# Designing a minibinder against a MarR family regulator

The target was a MarR family transcriptional regulator from Bacillota, or possibly one domain of it. Its site was largely helical, combining nonpolar side chains near both ends of the chain with several charged ones. The binder, 87 residues long, met it with two helices and a loop.

Target sequence: MGTQDSLIEVIEKLSAMMGEFEDRALNSDELADLTVKQLHYLDVIKKYKKPTFTDLAEEMGVTKPTVTLAVNKLINQGYVKKVQSAEDRRVYHLLLTEMGERVVDVHDKAHRDFARQFMKCLNDEELNQLVTIFKKVVKCE

Starting binder: SLEGMKKMLRILVFITPLTRLFIKEVKEEKEEEGSSERLNKMEKELRELLREAKERYRELRKKYLAAGGVLGPEEILPGANSDEDEQ

All structures and outcomes here were computed, and no affinity was measured. Each variant added edits to the current lead, the best binder up to that point, and was compared with it.

## Helix 1 and its neighbors on helix 2

The first variant combined I11V in helix 1 with E45Q in helix 2. The binder's I11 had rested against the target's I8 and I11, and E45 had formed a salt bridge with target K135. Grafting these edits onto the starting design left its predicted grip about the same, and neither was kept. The shorter valine only grazed target I8 and V137, and the neutral glutamine gave up the bridge, suggesting that neither original contact was essential.

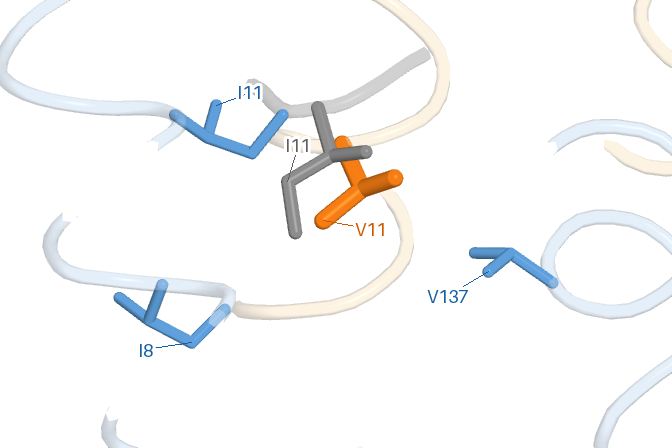
I11V beside target I8, I11 and V137, with the old side chain in gray, the new one in orange and target residues in blue. Dashes in these pictures mark polar contacts in a single prediction; the text counts only contacts that most of the models share.

K7R in helix 1 came with A53S in helix 2. K7 had made no lasting contact, while A53 had brushed target V138. Carrying both, the binder was predicted to bind better and became the current lead. R7 lay against target I8 and formed a salt bridge with E12, whereas S53 still only brushed V138. Arginine's reach and broad charged end offered a plausible explanation, although the edits were not tested separately.

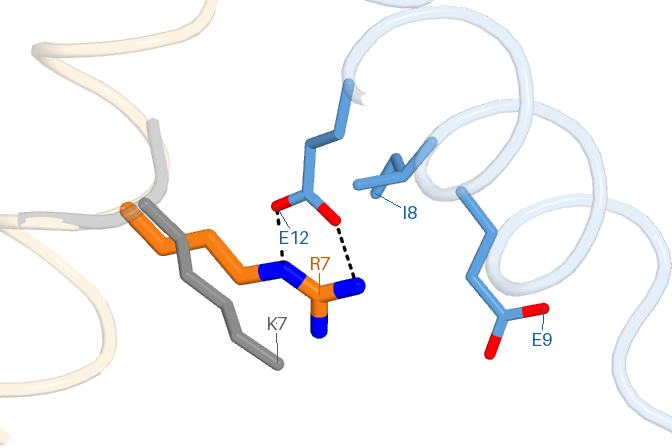
K7R with target I8, E9 and E12.

F14E and L21F both altered helix 1. F14 had nestled among target I11, L14, S15 and M18, and L21 against H111, R112 and A115. Predicted binding worsened sharply, and the pair was dropped. Glutamate retained target I11 and hydrogen-bonded to S15 but lost L14 and M18, while F21 kept only H111. A charge in a mostly nonpolar patch was probably costly, and the ring at 21 may also have fitted poorly.

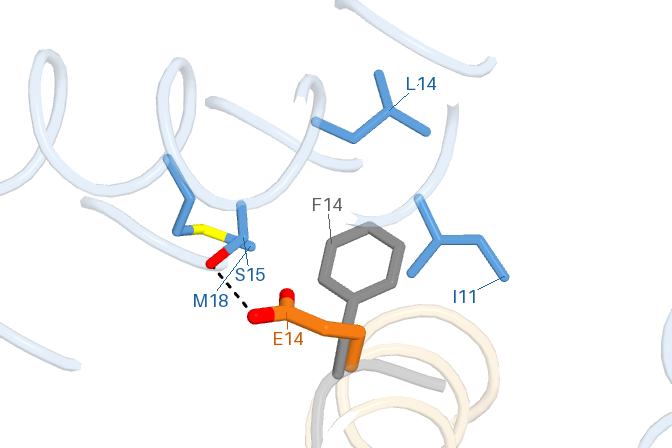
F14E with target I11, L14, S15 and M18.

F22Y in helix 1 was paired with E45Q. F22 had contacted target A115, F118 and M119, and E45 had bridged to K135. Adding these edits loosened the current lead's modelled grip, so they were discarded. Y22 lay against target M119 and L127, losing A115 and F118, and Q45 hydrogen-bonded to K135. Since E45Q had been tolerated earlier, the likelier cause was tyrosine's hydroxyl in nonpolar surroundings.

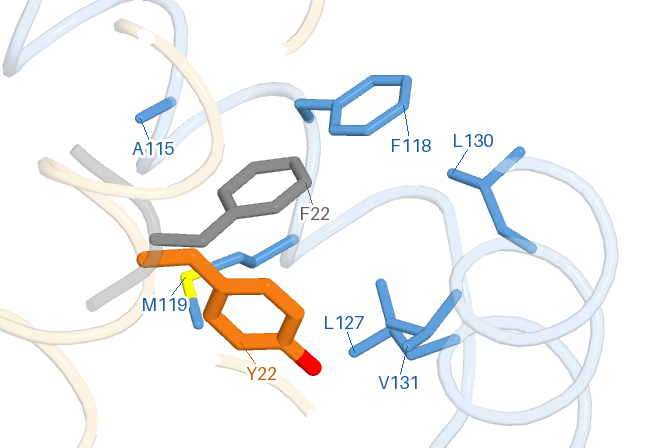
F22Y with target A115, F118, M119, L127, L130 and V131.

## The loop and the flanks of the helices

L21G removed the side chain that touched target H111, R112 and A115, while I76K replaced a loop residue resting on target M60. With both, the binder was essentially unchanged in predicted binding, and the current lead stood. G21 made only glancing contact, but the binder's K24 now leaned on target R112. K76 met target H40 and hydrogen-bonded to the M60 backbone. Such gains may have offset the losses.

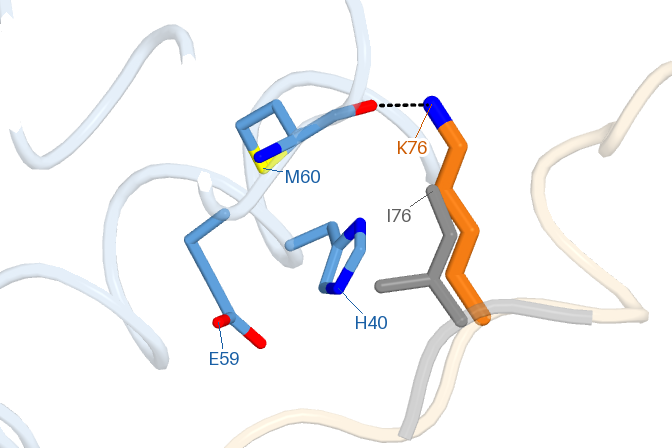
I76K with target H40, E59 and M60.

Another variant joined M8F in helix 1 to E45Q. M8 had touched target V137, and E45 had paired with K135. Computed binding held, and the edits were not adopted. The ring of F8 extended across target V137, V138 and C140, while Q45 exchanged the salt bridge for a hydrogen bond. Broader nonpolar contact thus brought no net benefit in this combination.

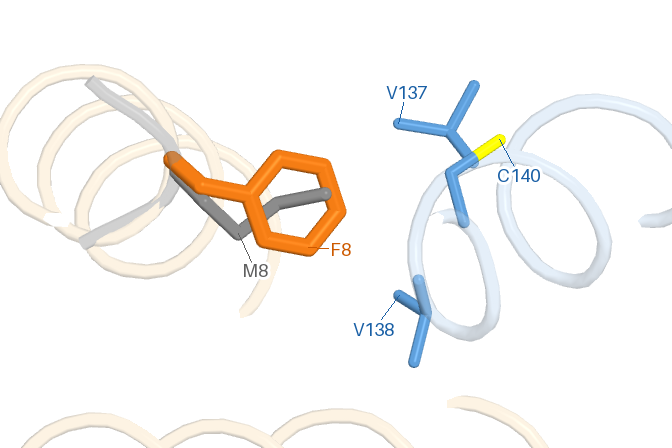
M8F with target V137, V138 and C140.

E45D shortened the acid facing target K135, and N81Q lengthened a loop residue that skimmed target Y48 and E59. Grafting them onto the current lead made little difference to its predicted grip, and they were set aside. Aspartate preserved the salt bridge, and glutamine remained marginally engaged, as might be expected of edits that conserved the chemistry.

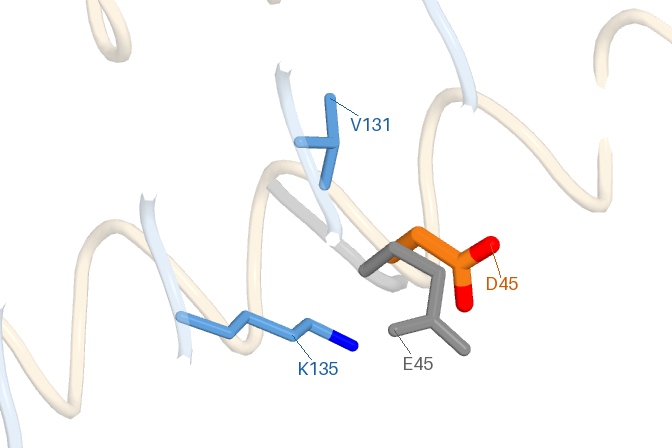
E45D with target V131 and K135.

L12F in helix 1 and P73F in the loop replaced residues lying against target V138 and K37, respectively. Carrying these rings, the binder matched the current lead in modelled binding and did not replace it. F12 still contacted V138, and F73 spread over target V36, K37, H40 and M60. However, the binder's P78 left target V44 and G79 lost a backbone hydrogen bond to E59, so the loop may simply have traded contacts.

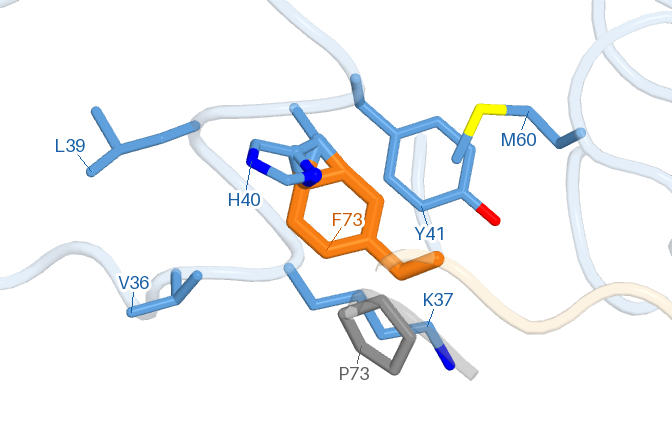
P73F with target V36, K37, L39, H40, Y41 and M60.

R7L was combined with the loop edit A80S. R7 had engaged target I8 and E12, and the backbone of A80 had hydrogen-bonded to target E59. Predicted binding worsened, and both edits were rejected. S80 still hydrogen-bonded to E59, but L7 found no steady partner. This was consistent with a contribution from arginine, whose charge leucine could not supply, though serine's part remained unresolved.

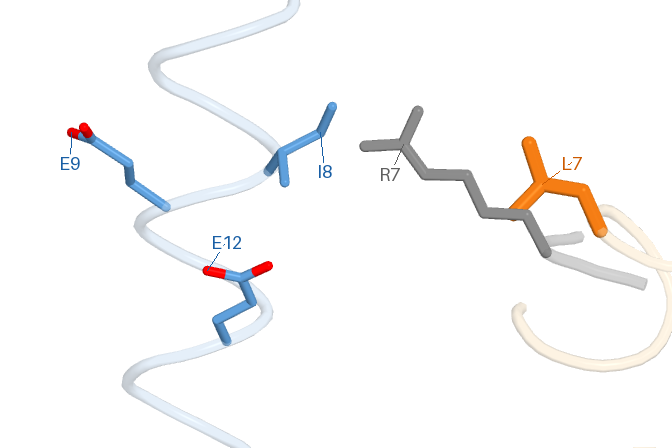
R7L with target I8, E9 and E12.

## The binding face of helix 1

M8F was tried again, now with L21A. M8 had rested on target V137, and L21 on H111, R112 and A115. Grafting this pair onto the current lead greatly tightened its predicted grip, and the variant took its place. F8 covered target V137 and V138, and A21 retained H111 and R112. Elsewhere in the binder, F14 reached target F114, and K24 lay against R112 while forming a salt bridge with D108.

A smaller residue at 21 may have let the helix settle more snugly, with alanine supporting helical structure better than glycine. Yet neither M8F nor L21G had helped in its earlier pairing, and L21A was never tested alone, so the gain could be assigned only to the pair.

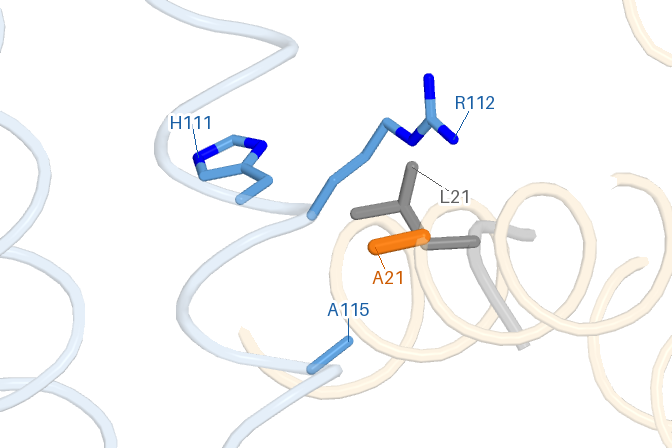
L21A with target H111, R112 and A115.

R7H came next with L18E. By now R7 only grazed target I8 and E12, whereas L18 sat against F114, A115 and F118. With these edits the binder was severely impaired in predicted binding, and they were dropped. H7 made no stable contact. E18 hydrogen-bonded to target H111 and kept F114 but lost A115 and F118. The likeliest penalty was placing a carboxylate beside aromatic rings, where a hydrogen bond would poorly repay the loss of surrounding water.

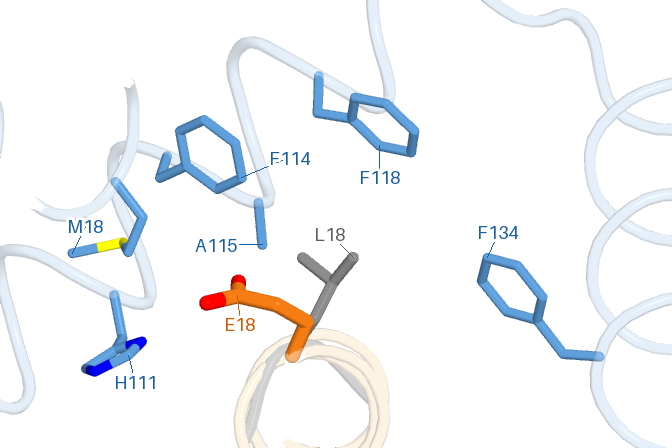
L18E with target M18, H111, F114, A115, F118 and F134.

L18F changed the same leucine, facing target F114, A115 and F118, while I76V trimmed the loop residue on target M60. Modelled binding held, leaving the current lead in place. F18 kept the leucine's partners and added target L130 and F134, and V76 stayed on M60. The pocket apparently accepted a larger nonpolar group without rewarding it.

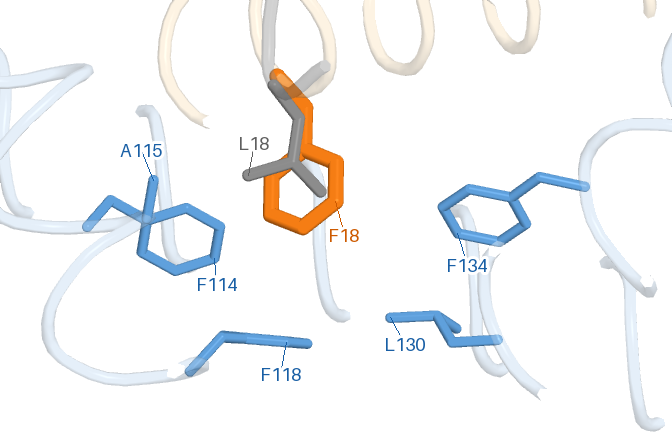
L18F with target F114, A115, F118, L130 and F134.

## The two helices along the target's C-terminal region

P17F in helix 1 accompanied L49R in helix 2. P17 had skimmed target M18 and H111, while L49 had lain among V131, F134, K135 and V138. Introducing the pair greatly weakened the predicted grip, and it was not retained. F17 leaned on target H111. R49 lost F134 and V138 and brought its positive charge close to K135, while the binder's E45, E48 and E52 lost their salt bridges to target K135 and K139. Repulsion and poorer packing at 49 were plausible causes, though replacing proline could also have reshaped helix 1.

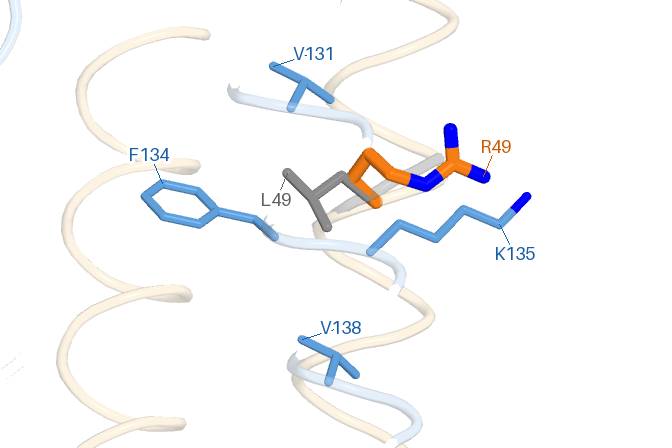
L49R with target V131, F134, K135 and V138.

F22L was combined with I76V. F22 had contacted target A115, F118, M119 and L130, and I76 had touched M60. Carrying both, the binder was about level with the current lead in computed binding and was not taken forward. L22 retained only A115 and M119, while V76 kept M60. An aromatic ring at 22 therefore seemed dispensable when the replacement was nonpolar.

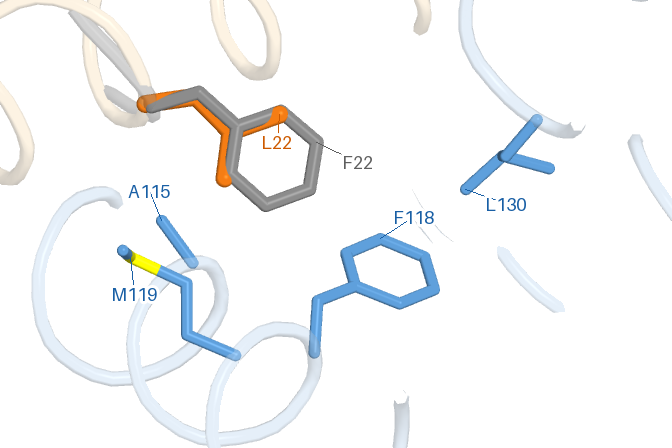
F22L with target A115, F118, M119 and L130.

I15T and K24R both lay in helix 1. I15 had pressed against target F134 and V138, and K24 had bridged to D108 while resting on R112. Predicted binding fell steeply, and the edits were discarded. The smaller, polar threonine scarcely reached F134. R24 lost the D108 bridge and set its charge near R112, which also lost its bridge to the binder's E25. Either the weakened nonpolar packing or the disturbed charge network could have been responsible.

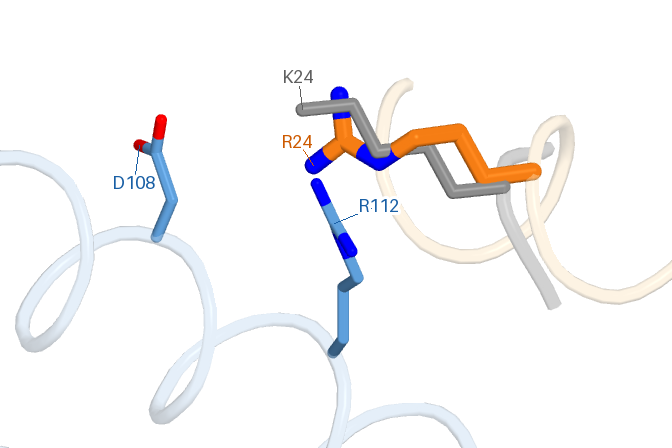
K24R with target D108 and R112.

## The loop and position 22

P78A and N81A altered the loop, where P78 had rested on target D43 and V44 and N81 had hydrogen-bonded to E59. Grafting them onto the current lead left its expected grip much the same, and they were not kept. A78 preserved both contacts, while A81 lost the hydrogen bond, suggesting that neither the proline ring nor that bond was critical.

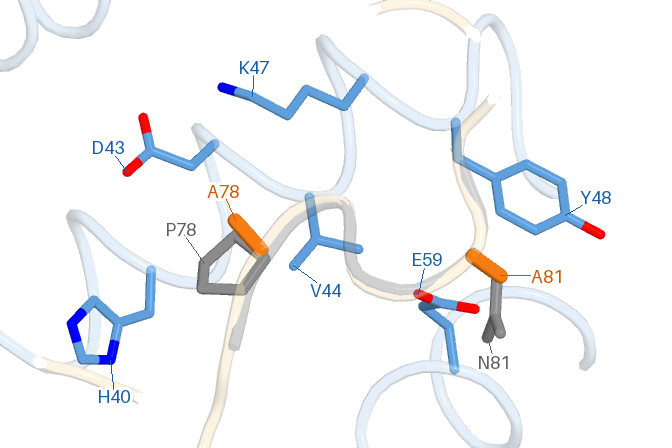
P78A and N81A with target H40, D43, V44, K47, Y48 and E59.

F22H was paired with I76V, replacing the ring against target A115, F118, M119 and L130 and the isoleucine on M60. Carrying these edits, the binder was predicted to bind far worse, and it was rejected. It could not be placed reliably on the target, so its contacts were unknown. Because I76V had been tolerated in other variants, the polar histidine was the likelier cause, echoing the result with tyrosine.

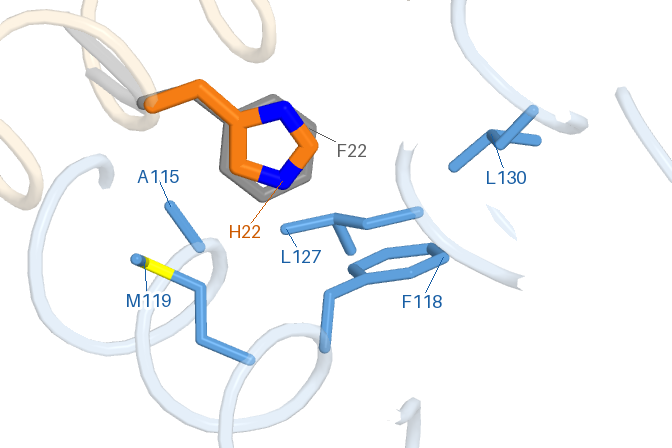
F22H, laid onto the earlier design's pose, with target A115, F118, M119, L127 and L130.

## The interface as a whole

The best design carried K7R, M8F, L21A and A53S. Its interface was modelled with confidence, and it was predicted to bind far better than the starting binder.

Final binder: SLEGMKRFLRILVFITPLTRAFIKEVKEEKEEEGSSERLNKMEKELRELLRESKERYRELRKKYLAAGGVLGPEEILPGANSDEDEQ

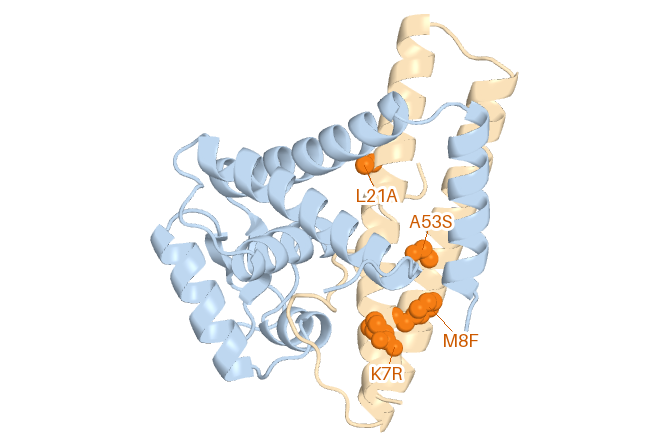
The final complex, with the target in pale blue, the binder in pale orange and side chains differing from the start as orange spheres.

The predictions favored a nonpolar core formed by binder positions 14, 15, 18, 22 and 49, facing target residues such as M18, F114, F118, F134 and V138. Size was somewhat flexible, since leucine or phenylalanine served at both 18 and 22. Every variant placing a polar or charged group in this core fared worse, although each also carried another edit. Alanine at 21 together with phenylalanine at 8 was favored, whereas extra bulk at 12, 18 or 73 brought no evident gain.

Around the core, the predictions favored lysine at 24 opposite target D108, and the best design had acids facing target R112, R116, K135 and K139, although E45 was replaceable. Arginine was tentatively preferred at 7, despite its contacts later fading, and the loop accepted varied side chains. The features to avoid, by these predictions, were polar groups in the core and added positive charge close to target K135.